# Tuning a minibinder against a STAS domain-containing protein

The target is a STAS domain-containing protein.

Target sequence: MAAIALPENLDLKAAAPLKAALVERRGAAIEIEADKVRRLGGLCLQVLLAGRKAWEQDGQVFSIKGPSEAFVETIRLFGAEGALLSAEFQGAES

Starting binder sequence: PSEAEEVKSLVRYIEEQYRKDPERFKSPKVKEKVIDQLAELWSKLLKVSGGGEYDPDDPDSIAELVRKNAPGLQLPDDMLKRVARRVYEMR

Predicted complex (target, then binder):
Amino acid sequence: MAAIALPENLDLKAAAPLKAALVERRGAAIEIEADKVRRLGGLCLQVLLAGRKAWEQDGQVFSIKGPSEAFVETIRLFGAEGALLSAEFQGAES
Amino acid sequence: PSEAEEVKSLVRYIEEQYRKDPERFKSPKVKEKVIDQLAELWSKLLKVSGGGEYDPDDPDSIAELVRKNAPGLQLPDDMLKRVARRVYEMR
Repeated sequence: MAAIALPENLDLKAAAPLKAALVERRGAAIEIEADKVRRLGGLCLQVLLAGRKAWEQDGQVFSIKGPSEAFVETIRLFGAEGALLSAEFQGAES
Repeated sequence: PSEAEEVKSLVRYIEEQYRKDPERFKSPKVKEKVIDQLAELWSKLLKVSGGGEYDPDDPDSIAELVRKNAPGLQLPDDMLKRVARRVYEMR
């Protein structure tokens, strides 16, 4: 099982390093630790959505662990809850 | 897909959420999130596009570009100016 701990600030400058980190770990199930995120930008969200699709194509598990309130608020703003979160988190922040 | 297409796609996602629940977007908290996200997206777009249709030193020019490219949000002028000012400050 591979893992990535997301940094506090996922702004536009973080998008390329995040994509590279996902590419390096492709081929195994992955756990994305999102508990420390204070800001998630839409460009980094796009990287995560593309990563989820890639893992799905591989038949491998892609999971978001412990998403922070800031993480959930952004993905709700973009309508990405169903793509990234388990059902456990999708209704908690309405 | 180009970076411009990625930005436009993300704007379309927000427009879809606005269309589904416009009352949610009256909240000051949601408005601040929208302003923050649009400013980041347009900062990226303007850096990569080279811009011929806007003046990078004029926030009103930036506001007009945002208005034209996010019509589904129907942003009032005060929000457009706030987005443009933040884009300008992020340069």

Every structure and change in binding described here is a computer prediction, not an experimental observation.

## Valine 30 to tyrosine

What does a large aromatic ring do at position 30, in the binder's third helix?

Prediction: Computed binding goes down sharply, so the starting design remains the incumbent, the best design so far. Val30 only grazes the target's Leu77, and the mutant cannot be placed reliably on the target. There may be too little room for tyrosine.

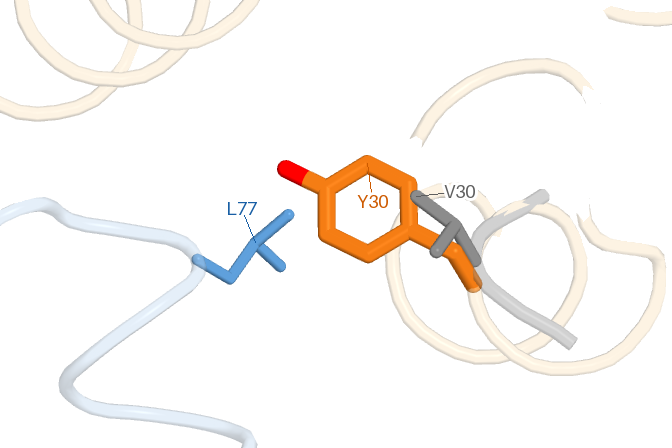
Valine 30 to tyrosine, overlaid on the earlier pose, with the old side chain gray, the new one orange and the target's Leu77 blue. In every panel, a dashed line is a polar contact in that particular model; the discussion ignores those that don't recur across predictions.

## Leucine 41 to isoleucine

Can an isomer stand in for this leucine in the third helix?

Prediction: The modelled interface deteriorates badly. Leu41 rests against the target's Leu43, whereas the mutant has no dependable bound arrangement. Isoleucine is similarly hydrophobic but branches closer to the backbone, which suggests that shape matters here.

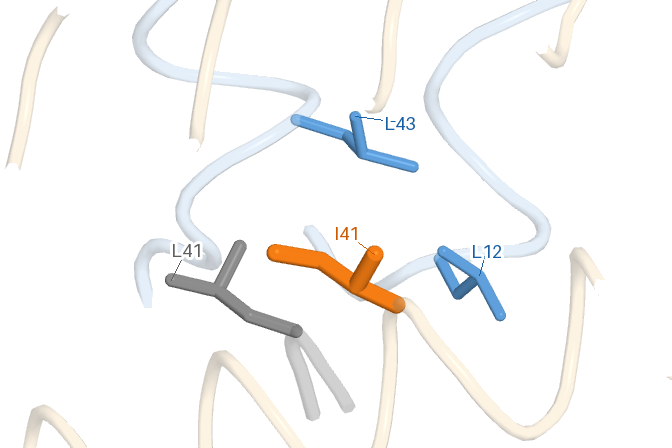
Leucine 41 to isoleucine, with the target's Leu12 and Leu43.

## Arginine 24 to lysine

What follows when one positive residue replaces another in the second helix?

Prediction: Computed binding goes down steeply. Arg24 donates a hydrogen bond to the backbone of the target's Arg76; with lysine, the binder's placement becomes uncertain. Lysine keeps the charge but probably lacks the reach and geometry of arginine's flat guanidinium group.

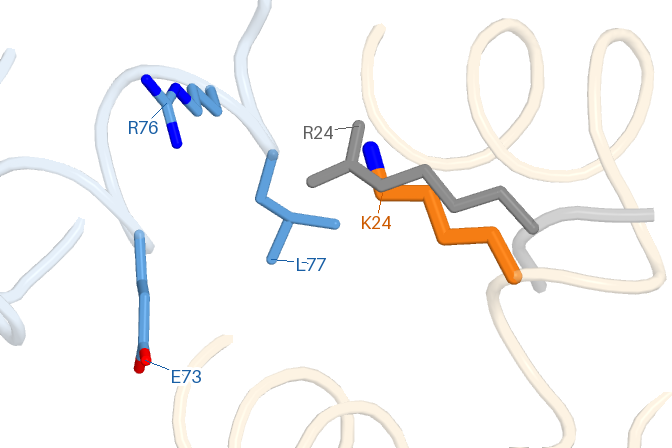
Arginine 24 to lysine, with the target's Glu73, Arg76 and Leu77.

## Lysine 33 to tyrosine

How does the third helix take an aromatic ring in place of a charge?

Prediction: The mutant's modelled interface deteriorates severely. Lys33 lies along the target's Glu73 and forms a salt bridge with it. Tyrosine cannot form that bridge, and its rigid ring may fit poorly, though no trustworthy complex emerges to show this.

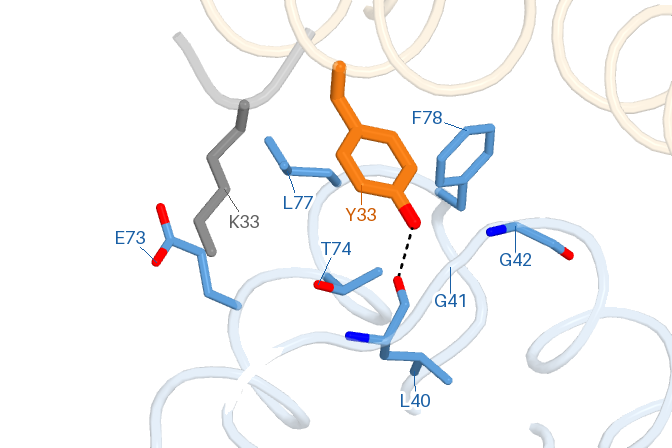
Lysine 33 to tyrosine, with target residues including Glu73, Thr74 and Leu77.

## Lysine 33 to phenylalanine and glutamine 37 to methionine

What if two polar residues, a helical turn apart, both become hydrophobic?

Prediction: Computed binding goes down by a wide margin. In the incumbent, Lys33 pairs with the target's Glu73, and Gln37 hydrogen-bonds to the target backbone at Leu40 and Gly42. Neither replacement offers that chemistry, and the mutant finds no convincing position. This pair alone cannot apportion the blame.

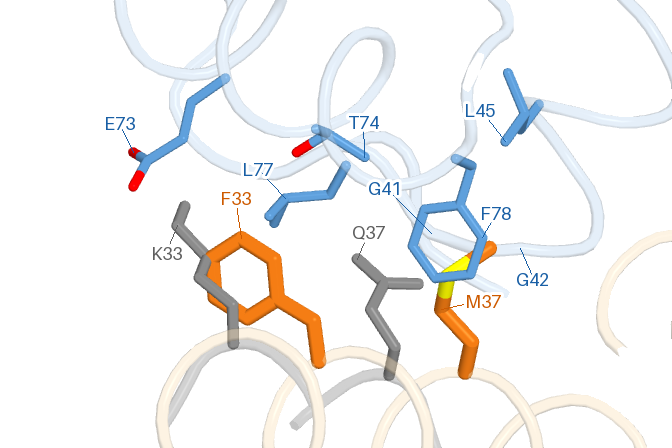
Lysine 33 to phenylalanine and glutamine 37 to methionine, with target residues including Gly42, Glu73 and Phe78.

## Leucine 41 to methionine

How does an unbranched, flexible side chain fare at position 41?

Prediction: The modelled interface deteriorates greatly, and the starting design is still the incumbent. Leucine's contact with the target's Leu43 gives way to a complex too uncertain to read. With both methionine and isoleucine faring poorly, the position seems to need leucine's particular shape.

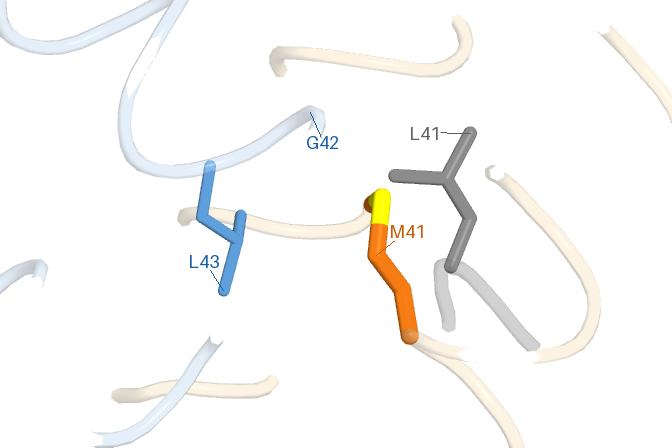
Leucine 41 to methionine, with the target's Gly42 and Leu43.

## Tyrosine 13 to methionine

What comes of trading a ring for a flexible chain in the first helix?

Prediction: Computed binding goes up, and this mutant becomes the incumbent. Both side chains touch the target's Phe78, while the binder's Ile14 loses contact with the target's Leu77. Methionine may mould itself better to the Phe78 ring, but the contacts alone do not explain the gain.

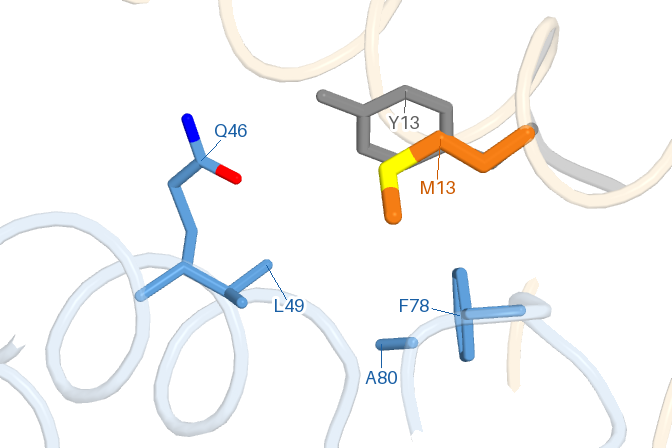
Tyrosine 13 to methionine, with the target's Gln46, Leu49, Phe78 and Ala80.

## Glutamate 6 to isoleucine and lysine 33 to methionine

What happens when charges in the first and third helices give way to nonpolar side chains?

Prediction: The modelled interface improves, and both edits join the incumbent. Glu6 has no lasting target contact, but Ile6 reaches the target's Gln46. Met33 gives up the salt bridge, stays against the target's Glu73 and adds Leu77. Elsewhere, the binder's Val34 leaves Leu77, and its Glu40 loses a hydrogen bond to the target's Leu12 backbone. New packing plausibly outweighs these losses, though neither edit can be credited alone.

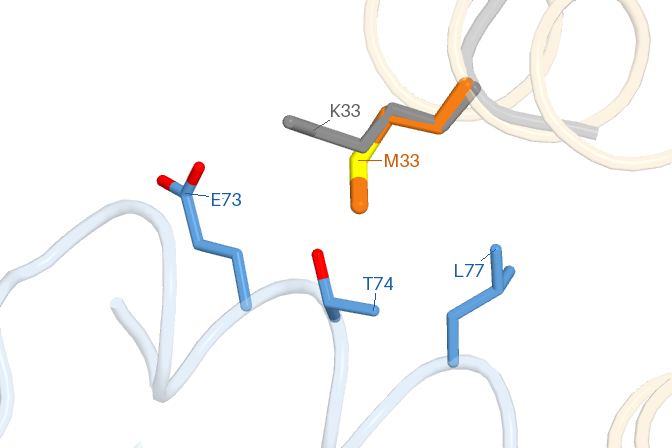
Lysine 33 to methionine, with the target's Glu73, Thr74 and Leu77.

## Leucine 80 to valine

Does a smaller hydrophobic residue in the fifth helix make a difference?

Prediction: Computed binding holds about level, and the incumbent stays. Neither residue steadily touches the target. The binder's Leu41 loses contact with the target's Gly42 at no evident cost.

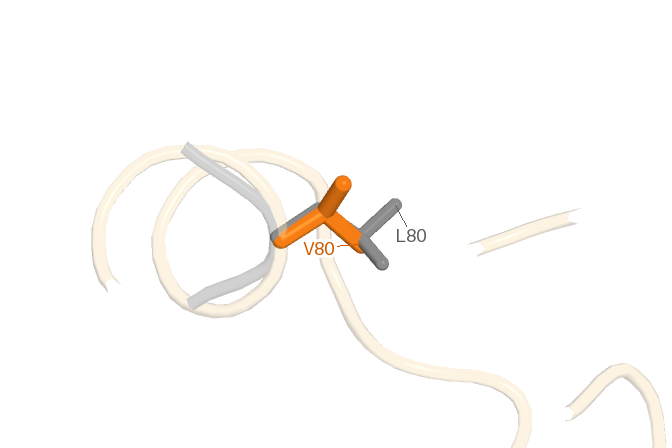
Leucine 80 to valine, with no target residue near enough to draw.

## Glycine 51 to valine

What is the effect of giving a loop glycine a branched side chain?

Prediction: The modelled interface is essentially unchanged, so the edit is dropped. Valine restricts a backbone more than glycine does, but neither engages the target here, which may explain the indifference.

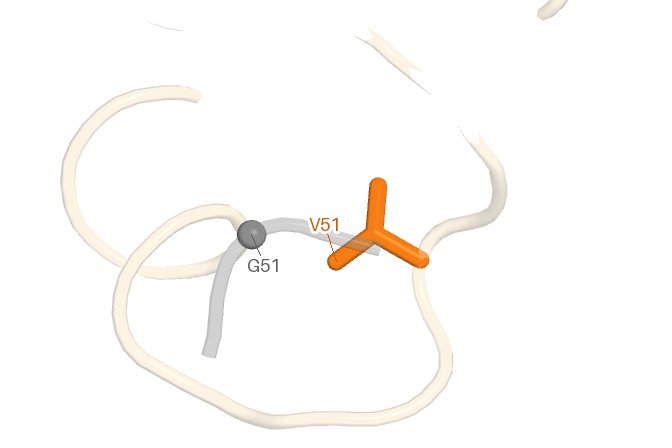
Glycine 51 to valine, with the old binder overlaid on the new pose and no target residue close enough to show.

## Glutamine 37 to methionine

How does this third-helix edit behave when made singly on the incumbent?

Prediction: Computed binding goes down, and glutamine stays. Met37 touches the target's Gly41, Gly42 and Phe78, but the hydrogen bonds to the Leu40 and Gly42 backbone disappear. The binder's Glu40 and Leu41 also lose the target's Asp11 and Leu43, respectively, while its Val34 gains Leu77. Packing apparently cannot replace an amide that satisfies polar backbone groups.

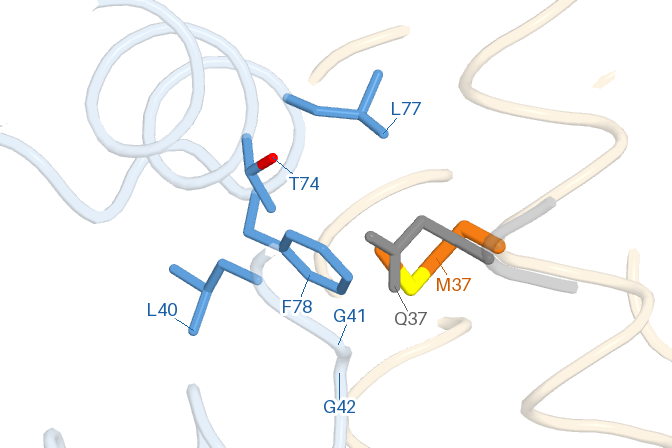
Glutamine 37 to methionine, with target residues including Leu40, Gly41, Gly42 and Phe78.

## Aspartate 36 to histidine

What if this acidic residue in the third helix becomes histidine?

Prediction: Little changes in computed binding, and the incumbent stands. Asp36 only brushes the target's Arg39 in this comparison, and His36 has no regular partner. The binder's Glu40 loses its salt bridge to Arg39 as its Val34 meets the target's Leu77. Charge pairing here may therefore contribute only modestly.

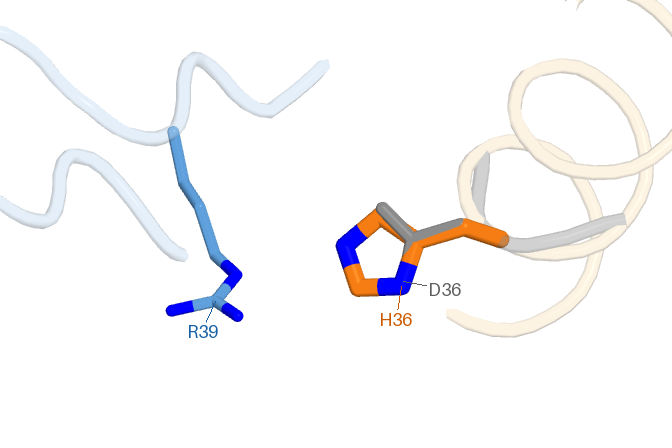
Aspartate 36 to histidine, with the target's Arg39.

## Glutamine 17 to phenylalanine

How does an aromatic ring compare with an amide in the first helix?

Prediction: The modelled interface deteriorates. Gln17 lies against the target's Phe78 and Gly79, whereas Phe17 turns to Arg76 and Leu77. The binder's Arg24 loses both its packing and its backbone hydrogen bond with Arg76. The ring seems to displace a valuable neighbour, and the edit is set aside.

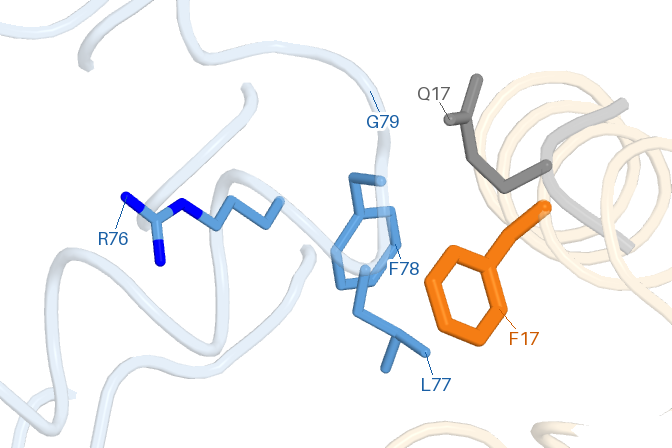
Glutamine 17 to phenylalanine, with the target's Arg76, Leu77, Phe78 and Gly79.

## Isoleucine 6 to leucine

Does the location of the branch matter at position 6?

Prediction: Computed binding stays much the same, and isoleucine is retained. Both isomers lean on the target's Gln46. This site appears less particular about shape than the binder's position 41.

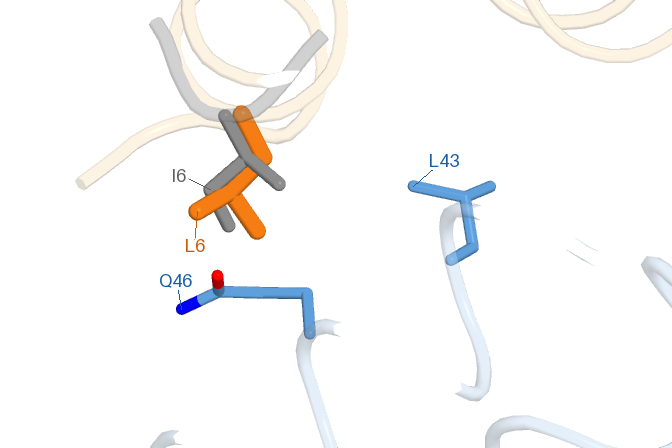
Isoleucine 6 to leucine, with the target's Leu43 and Gln46.

## Glutamine 17 to tyrosine

What does a ring bearing a hydroxyl group do at position 17?

Prediction: For this mutant, computed binding goes down. Like phenylalanine, tyrosine leaves the target's Phe78 and Gly79 for Arg76 and Leu77. The binder's Arg24 again loses its hold on Arg76, and its Phe25 parts from Leu77. New contacts from the binder's Val34 and Leu41 do not compensate, strengthening the inference that a ring here crowds out Arg24.

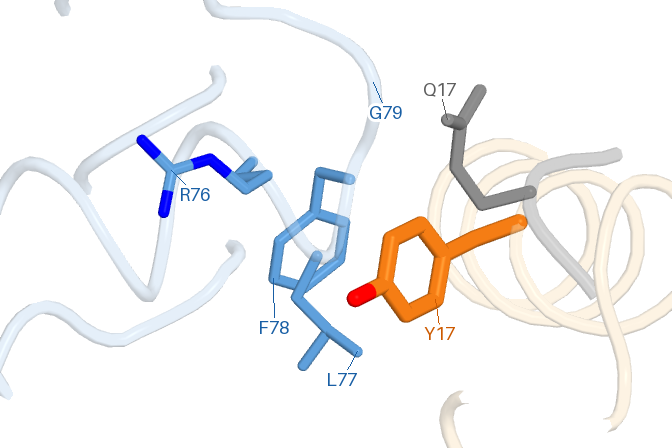
Glutamine 17 to tyrosine, with the target's Arg76, Leu77, Phe78 and Gly79.

## Lysine 29 to tyrosine

What results from exchanging this third-helix charge for a ring?

Prediction: The modelled interface is about as good as before, so the incumbent remains. Lysine's salt bridge with the target's Glu73 becomes a packing contact, and the binder's Val34 picks up the target's Leu77. The trade looks roughly even.

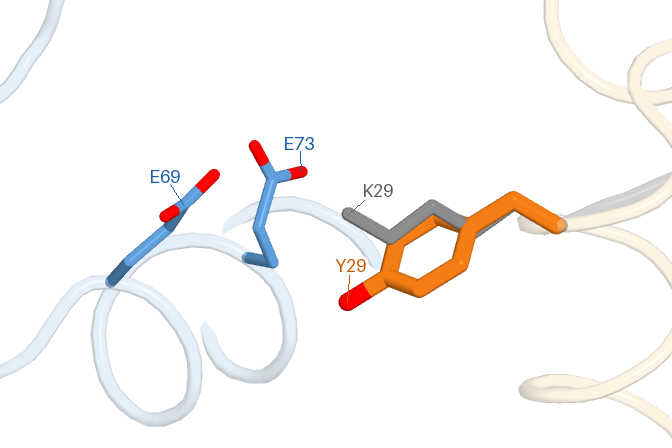
Lysine 29 to tyrosine, with the target's Glu69 and Glu73.

## Methionine 33 to isoleucine

How does position 33 respond to a branched aliphatic side chain?

Prediction: Computed binding hardly moves, and methionine stays. Ile33 meets the same target residues, Glu73 and Leu77, with some shifting of neighbouring contacts. Considering the earlier tyrosine and phenylalanine mutants, this site seems to suit medium-sized nonpolar chains better than rings.

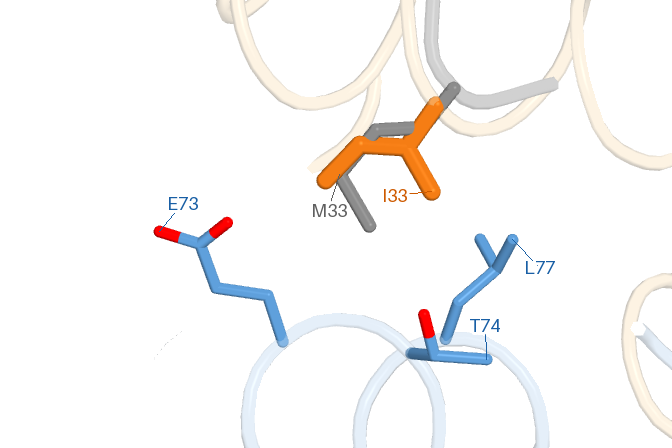
Methionine 33 to isoleucine, with the target's Glu73, Thr74 and Leu77.

## Isoleucine 14 to arginine

What happens with a long, positive side chain at this first-helix position?

Prediction: The modelled interface deteriorates drastically. Ile14 nestles against the target's Phe78 and, in this comparison, Leu77, while the mutant has no credible placement. Burying a charge against that hydrophobic patch is probably costly.

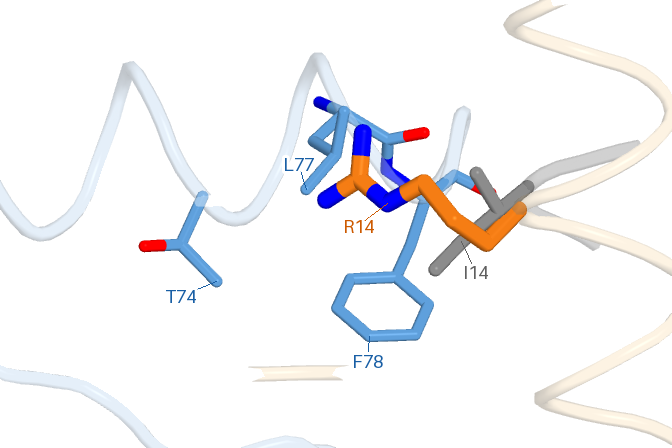
Isoleucine 14 to arginine, overlaid on the earlier pose, with the target's Thr74, Leu77 and Phe78.

## Tryptophan 42 to methionine

How does the binder fare when a bulky third-helix residue becomes slimmer?

Prediction: Computed binding goes up, making this mutant the incumbent. Neither side chain keeps contact with the target, and the binder's Leu41 loses the target's Gly42, so the contacts do not account for the gain. A change in the binder's internal packing is one possibility.

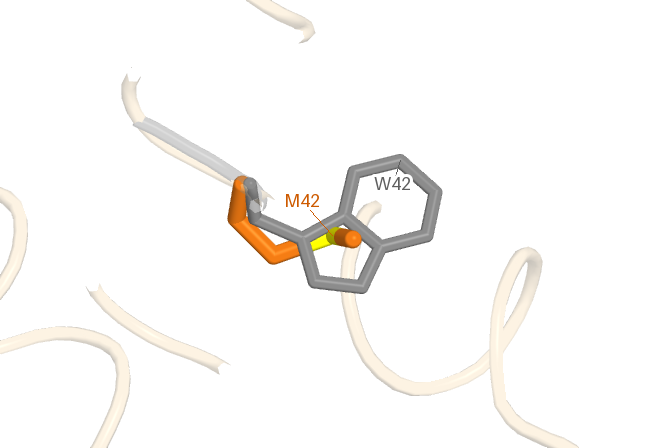
Tryptophan 42 to methionine, with no target residue near enough to draw.

## The resulting design

The best design overall carries glutamate 6 to isoleucine, tyrosine 13 to methionine, lysine 33 to methionine and tryptophan 42 to methionine. Its computed binding is far above that of the start, and its interface is predicted with confidence.

Final binder sequence: PSEAEIVKSLVRMIEEQYRKDPERFKSPKVKEMVIDQLAELMSKLLKVSGGGEYDPDDPDSIAELVRKNAPGLQLPDDMLKRVARRVYEMR

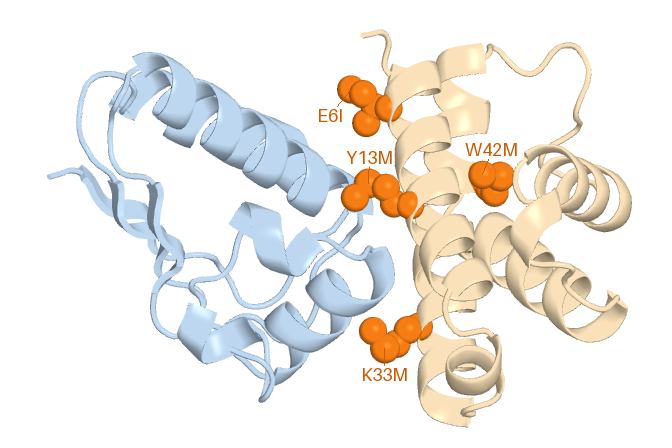
The whole final complex, with the target pale blue, the binder pale orange and side chains that differ from the start as orange spheres.

## What this target wants from a binder

The predictions favor nonpolar cover for the target's Leu77 and Phe78, supplied by the binder's Leu10, Met13, Ile14, Phe25 and Met33. Isoleucine serves about equally at position 33, and either isoleucine or leucine at position 6 can meet the target's Gln46. Against the target's Leu43, which the binder's Leu10 and Lys44 also touch, position 41 favors leucine over both alternatives tried.

They also favor precise hydrogen bonds to the target's backbone: from the binder's Arg24 to Arg76, and from its Gln37 to Leu40 and Gly42. Salt bridges from the binder's Lys29 to the target's Glu73, and from Asp36 and Glu40 to the target's Arg39, appear more negotiable. Methionine is preferred to tryptophan at binder position 42, despite making no steady target contact.

In the binder, the predictions argue against aromatic rings at positions 17, 30 and 33, arginine at 14, and loss of the amide at 37. Even conservative substitutions at Arg24 and Leu41 carry a large cost in computed binding.